# A nanobody against a Methanomicrobiales toxin-antitoxin protein

The target was the cytotoxic translational repressor of a toxin-antitoxin stability system from Methanomicrobiales, possibly a single domain of the full protein. The site combined a strand near its N terminus with the neighbouring helical surface.

Target sequence: MPYTVIWTEKALKNLKKLPRETAARIVAAVERTRANPLDHLHPLRGSPYFKLRVGNYRVILDLRKKAMIVYVIKVGKRENVYDRI

Starting nanobody (VHH): QVQLQESGGGLVQAGGSLRLSCAASERISSFKKMGWFRQAPGREREFLAQIIIELGLTYYAESVKDRTTISRDNAKNTVYLEMNNLNADDTGIYFCAATKKLSNLLGPDFDYWGQGTQVTVSS

In silico complex, binder last:
Amino acid sequence: MPYTVIWTEKALKNLKKLPRETAARIVAAVERTRANPLDHLHPLRGSPYFKLRVGNYRVILDLRKKAMIVYVIKVGKRENVYDRI
Amino acid sequence: QVQLQESGGGLVQAGGSLRLSCAASERISSFKKMGWFRQAPGREREFLAQIIIELGLTYYAESVKDRTTISRDNAKNTVYLEMNNLNADDTGIYFCAATKKLSNLLGPDFDYWGQGTQVTVSS
């Protein structure tokens, strides 16, 4: 059974600022993780969150294994996405 | 109550085009995504296209992507489906769908459905 991906309003706001093709790639990349999130997501050091790399962008995710849910928390460029986590 | 009403169906000649409209009972900006499906007699409902409303991102079923366009008009509170080069296999009932949920933005899950509009392609 695949995980449910839930996009937070913050993550959608982040995507809205990006070029349309970039946002589309990020959405598709995140949604592709549903079947096996642990195969694609890497733990973020010093944090309970995970990350997914999409080109120069990073997606910050909260993986809830018991509930089978992946929350998309934040999207940003590599150099500034980790601020305020 | 959310209501979706399709229009623009009817009889179309093979090789022709269709343009369907889906009018919503509330502003389409209140939905996270809207989409189009169809169902031919004796077949399962088939996804055609969807749009993520806030982002303007469109996604299409591979089988129809080359001849299909989903679009929106926020001022008219309406989402459209255009499809070209119709053939007999395009005959069926076409449904508009929508959801307010943030989950699985590319998945097939929709909470609100219209009654459908019949499209019949004559040879």

Residues are numbered sequentially along each chain, not by an antibody convention. All structures and binding effects described here came from computation, not experiment.

In the starting model, the binder's CDR3 ran alongside the target strand, with L102 and N104 forming backbone hydrogen bonds to target W7 and V5. Binder L105 lay against target W7, and L106 against the helix carrying V27, A28 and E31. CDR2 covered the target's helical surface from L15 to A24, and CDR1 supplied a salt bridge from K32 to target E9. Each variant was made from, and compared with, the best design so far, called the working design.

## CDR3 and CDR2 on the helices and strand

L106R was predicted to be strongly deleterious. Binder L106 had packed against target V27, A28 and E31, whereas the arginine variant could not be placed reliably on the target. Arginine might in principle pair with E31, but the small nonpolar side chains of V27 and A28 probably made this a poor place to bury a charge.

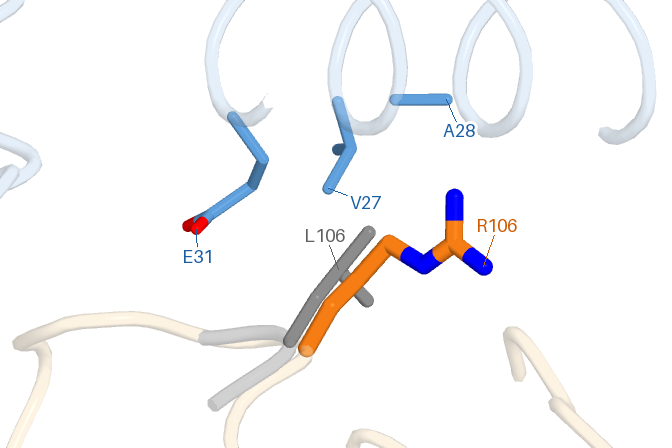
L106R near target V27, A28 and E31, with the old side chain in gray, the new one in orange and target residues in blue. Only one of the repeated predictions is pictured each time, with dashes for its possible hydrogen bonds; only those that persist from model to model count as bonds in the text.

T58P, in CDR2, was predicted to be neutral. The threonine had made no consistent contact with the target. Proline rested against target R20, and the backbone of binder G56 gained a hydrogen bond to the same arginine. These extra contacts brought no clear advantage, and the mutation was not kept.

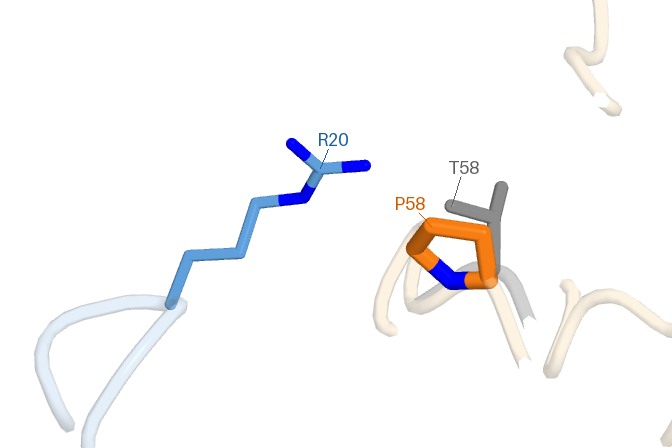
T58P beside target R20.

With L105K, predicted binding was far weaker. Binder L105 had packed on target W7 while its backbone hydrogen-bonded to E31, and with lysine no dependable binding mode emerged. Lysine has a long aliphatic stem, but its charged tip and lack of branching likely made it a poor cover for the tryptophan ring.

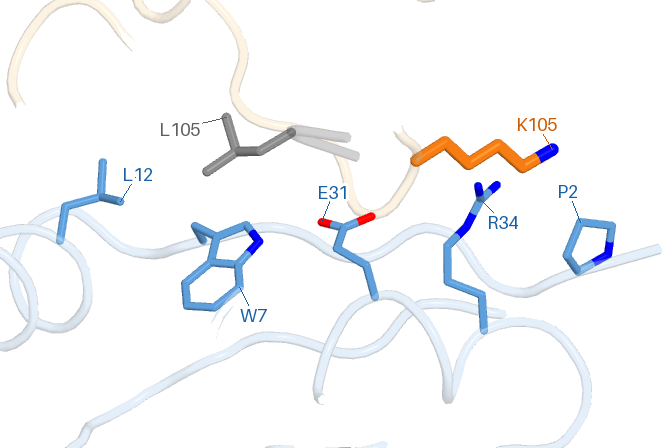
L105K, overlaid on the earlier design's pose, with target P2, W7, L12, E31 and R34.

L105S was predicted to be very harmful. It too left the complex without a well-defined pose. Serine has the backbone needed for the hydrogen bond to target E31, but little side chain to lay against W7. Together with the lysine result, this suggested a need for nonpolar bulk at this position.

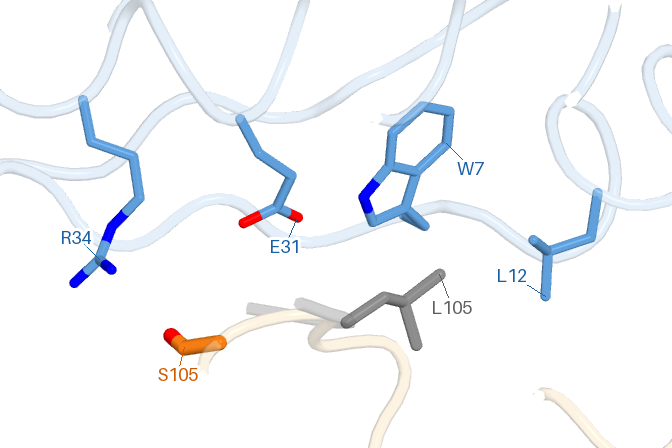
L105S, overlaid on the earlier design's pose, with target W7, L12, E31 and R34.

## CDR2 along the helical surface

E54I was predicted to be harmless, though no improvement. Binder E54 had leaned on target K16 while sitting close to the like charge of target E9. Isoleucine removed that charge pairing but only grazed L12 and K16. Relief of repulsion may have been offset by looser packing, and the glutamate stayed.

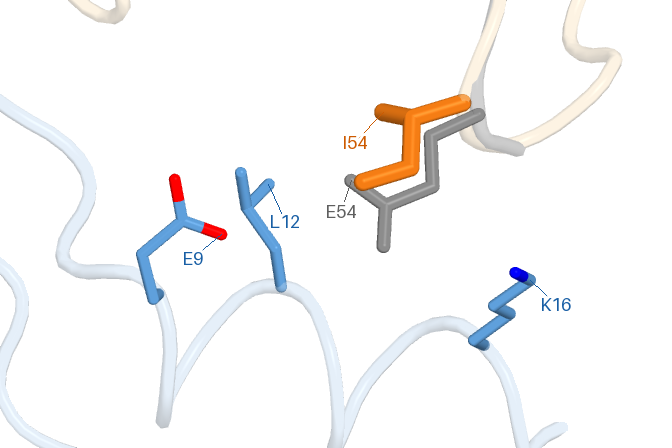
E54I among target E9, L12 and K16.

L57V made predicted binding stronger. Leucine had contacted target R20, A23 and A24, and the shorter valine retained R20 and A24 while giving up A23. The contacts alone did not explain the gain, although a compact side chain may have sat more comfortably against the flat, alanine-rich helix face. This variant became the working design.

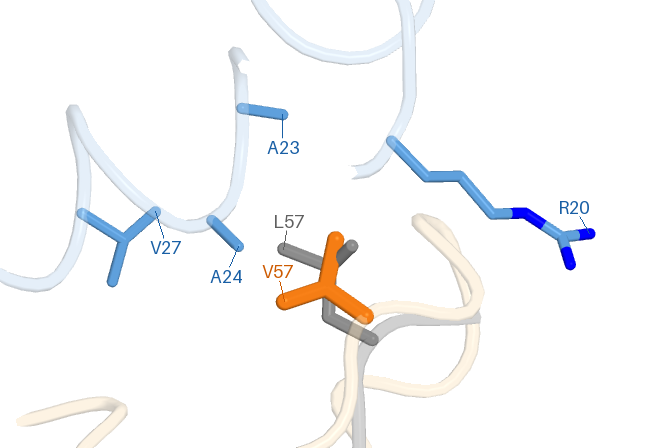
L57V facing target R20, A23, A24 and V27.

## CDR3 beside the strand and adjoining helix

L106Q was predicted to be highly deleterious. In the working design, binder L106 packed on target A28 and E31, but the glutamine variant had no convincing placement. Glutamine is uncharged and fairly close to leucine in size, so charge alone could not account for both results at this position. Loss of a branched, nonpolar side chain was the likelier common cause.

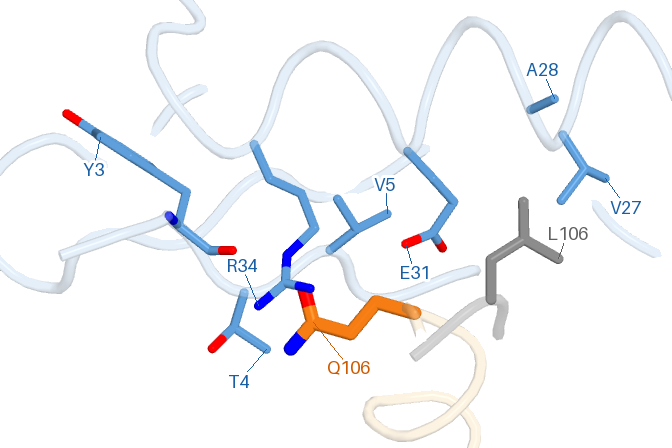
L106Q, overlaid on the earlier design's pose, with target Y3, T4, V5, V27, A28, E31 and R34.

L105S, now combined with V57, again gave much weaker predicted binding. The leucine had still been packing on target W7 and bonding to E31 through its backbone, and serine once more left the pose uncertain. The improvement in CDR2 evidently did not make this part of CDR3 dispensable.

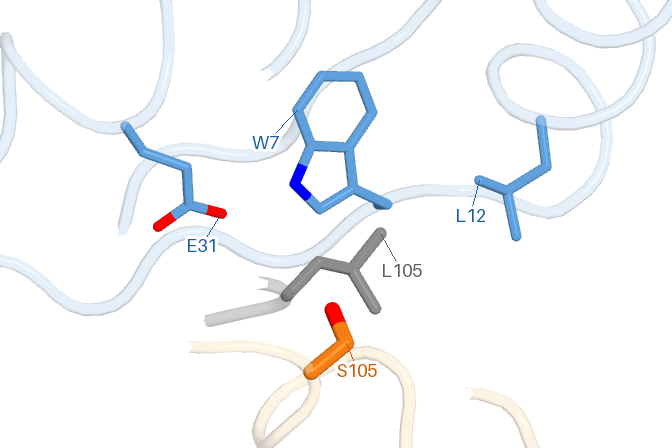
L105S, overlaid on the pose of the earlier V57 design, with target W7, L12 and E31.

For S103L, the predicted effect was neutral. Binder S103 had only brushed target T4, V5 and I6, and leucine made a firmer contact with T4 alone. Side chains alternate direction along a strand, so this one may have pointed away from the main interface, where added bulk would matter little. Serine was retained.

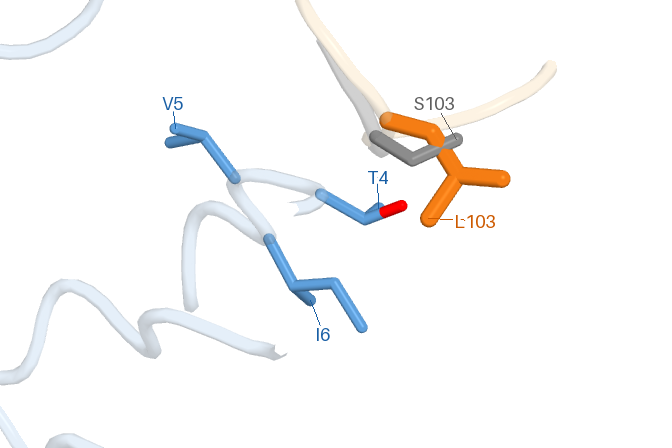
S103L alongside target T4, V5 and I6.

## Charged residues around the site

K32N, in CDR1, was predicted to be harmful. Binder K32 had formed a salt bridge with target E9, whereas asparagine made no lasting contact. Being shorter and uncharged, it presumably could neither reach nor compensate the glutamate. The penalty was clear, though smaller than those for polar residues at binder positions 105 and 106.

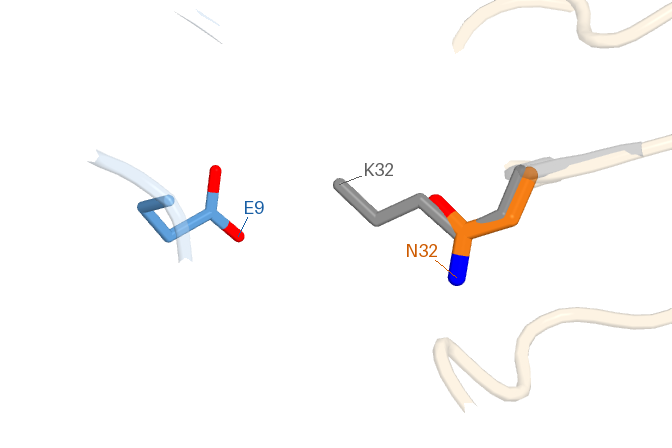
K32N opposite target E9.

G56D was predicted to be beneficial. Glycine had scarcely reached target R20, while aspartate packed against it and formed a salt bridge. A close approach between binder R72 and R20, both positively charged, also disappeared. The added packing, the charge pairing and the relieved repulsion could each have contributed. The mutation joined L57V in the working design.

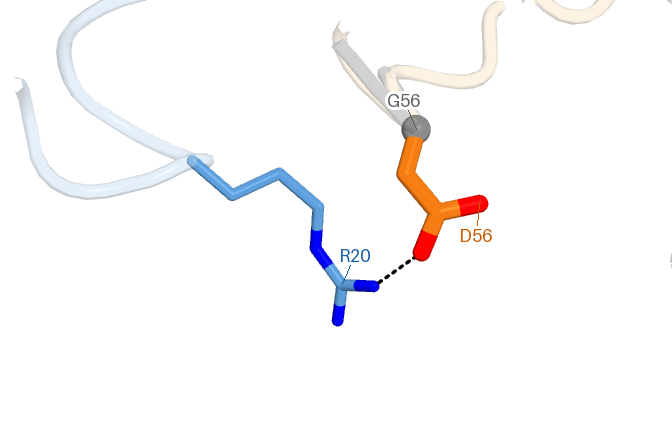
G56D next to target R20.

## CDR3 at the strand edge

K101P was predicted to be severely harmful. Binder K101 had no persistent contact with the target, yet the proline variant lacked a credible pose, so lost side-chain contacts offered no explanation. Proline restricts backbone angles and removes an amide hydrogen. Directly before L102, it may have distorted the stretch of CDR3 that paired with the target strand.

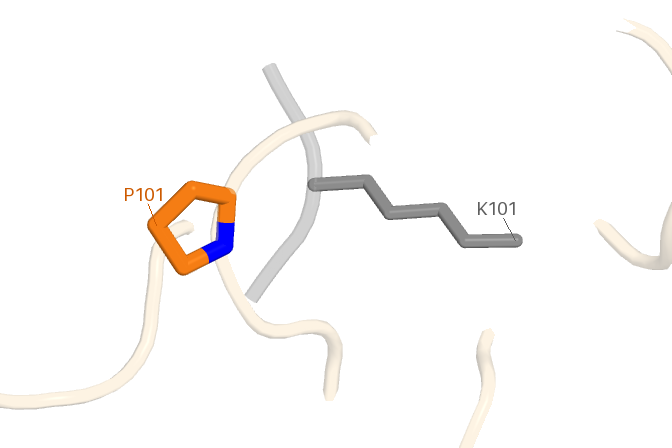
K101P, overlaid on the earlier design's pose, with no target residue near enough to be drawn.

Predicted binding was much weaker with N104Y. Tyrosine preserved much of what asparagine had done: packing on target T4 and R34, a hydrogen bond to R34, and backbone pairing with V5. What vanished was the additional hydrogen bond from the asparagine side chain to the backbone of V5. A short amide can satisfy an exposed strand edge in a way that a long aromatic side chain cannot. That loss, perhaps with crowding by the ring, plausibly explained the penalty.

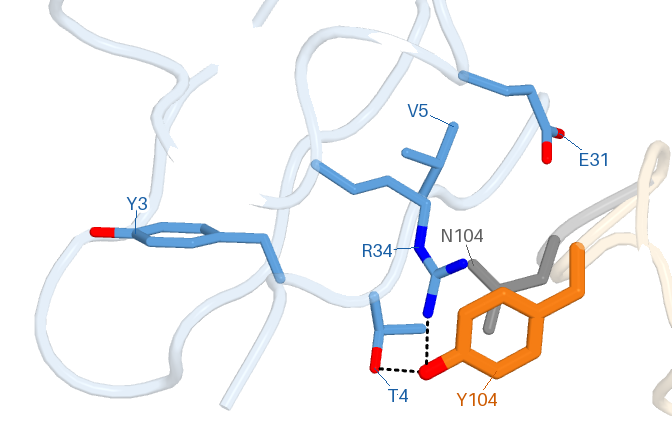
N104Y with target Y3, T4, V5, E31 and R34.

## Across the three loops

K33R, in CDR1, was predicted to be helpful. Neither lysine nor arginine made a steady contact with the target. Elsewhere, binder L106 regained the packing on target V27 seen in the starting design. Arginine may have helped position CDR3 from within the nanobody, but the contacts did not establish a mechanism. K33R was carried forward with L57V and G56D.

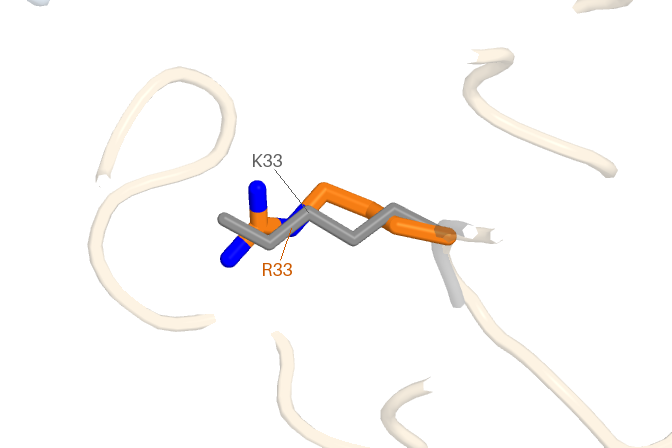
K33R, with no target residue close enough to be shown.

L105F left predicted binding essentially unchanged. Phenylalanine kept the packing on target W7 and the backbone hydrogen bond to E31, and also reached L12. Meanwhile, binder L102 lost its packing on target W7, E9 and L12. The larger ring appeared to take over space from its neighbour, trading one set of contacts for another. The position thus tolerated a second hydrophobic residue, but leucine remained in the working design.

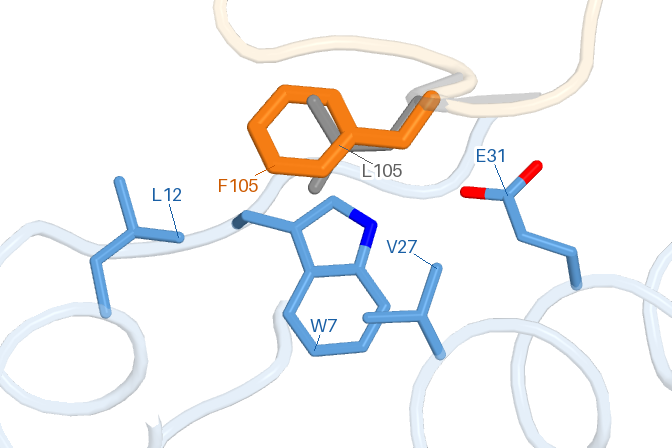
L105F among target W7, L12, V27 and E31.

D56Y was predicted to be neutral. Tyrosine still packed against target R20 but could not form the salt bridge that aspartate had made. An aromatic ring can lie favorably against an arginine, which may have compensated. This suggested that engaging R20 with a side chain mattered more than negative charge as such. Aspartate was kept.

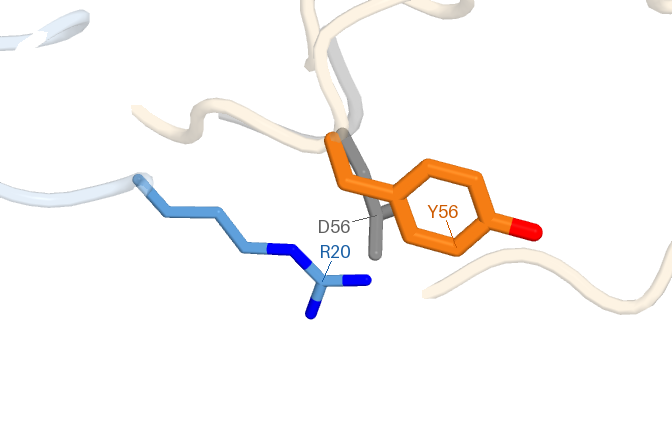
D56Y against target R20.

L55H was predicted to be strongly deleterious. Binder L55 had nestled against target L15 and K16, and with histidine the complex could no longer be modelled with confidence. Leucine suited a surface formed by another leucine and, probably, the aliphatic stem of the lysine. The flatter, more polar imidazole likely fitted it poorly.

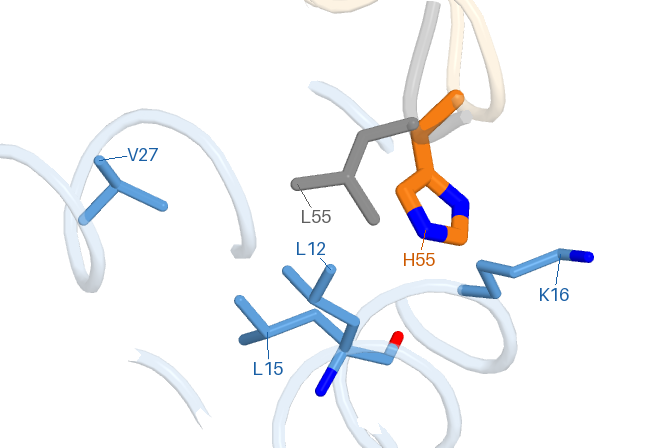
L55H, overlaid on the earlier design's pose, with target L12, L15, K16 and V27.

## The resulting complex

The best design carried K33R, G56D and L57V. Its predicted binding was far stronger than that of the starting nanobody, and its interface was modelled with confidence.

Final sequence: QVQLQESGGGLVQAGGSLRLSCAASERISSFKRMGWFRQAPGREREFLAQIIIELDVTYYAESVKDRTTISRDNAKNTVYLEMNNLNADDTGIYFCAATKKLSNLLGPDFDYWGQGTQVTVSS

The CDR3 strand pairing and the K32 salt bridge were preserved. In this model, binder Y59 also packed on target A24 and V27 and hydrogen-bonded to the backbone of A24. Binder E54 formed a salt bridge with target K16 while remaining near E9, and the backbone of binder L106 bonded to target E31.

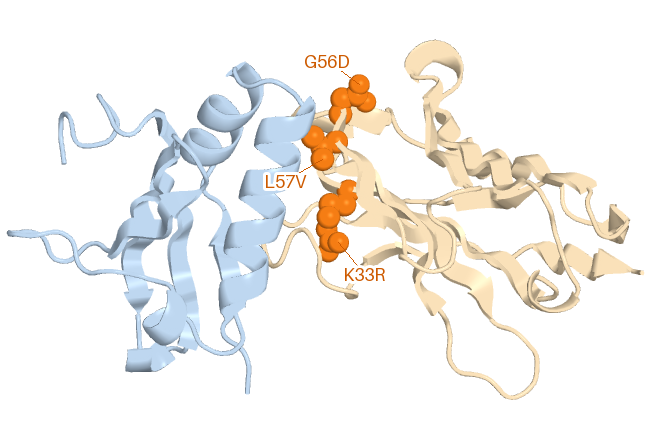
The whole final complex, with the target in pale blue, the binder in pale orange and side chains that differ from the start as orange spheres.

## What the target wants from a binder

The predictions favored a CDR3 that paired with the target strand through binder L102 and N104, with the small amide of N104 also bonding to the backbone of target V5. Around this pairing they favored hydrophobic side chains: leucine or phenylalanine at binder position 105 against target W7, leucine at 106 against V27, A28 and E31, and leucine at 55 against L15 and K16.

Beyond that core, the predictions favored lysine at binder position 32 opposite target E9, aspartate or tyrosine at 56 against R20, and a compact valine at 57 against R20 and A24. Arginine was preferred to lysine at 33, apparently for an indirect reason. Positions 54, 58 and 103 each accepted the one substitution tried, without gain.

The changes to avoid, on these predictions, were polar or charged residues in place of the binder's leucines at 55, 105 and 106, a bulky ring at 104, proline at 101, and loss of the positive charge at 32.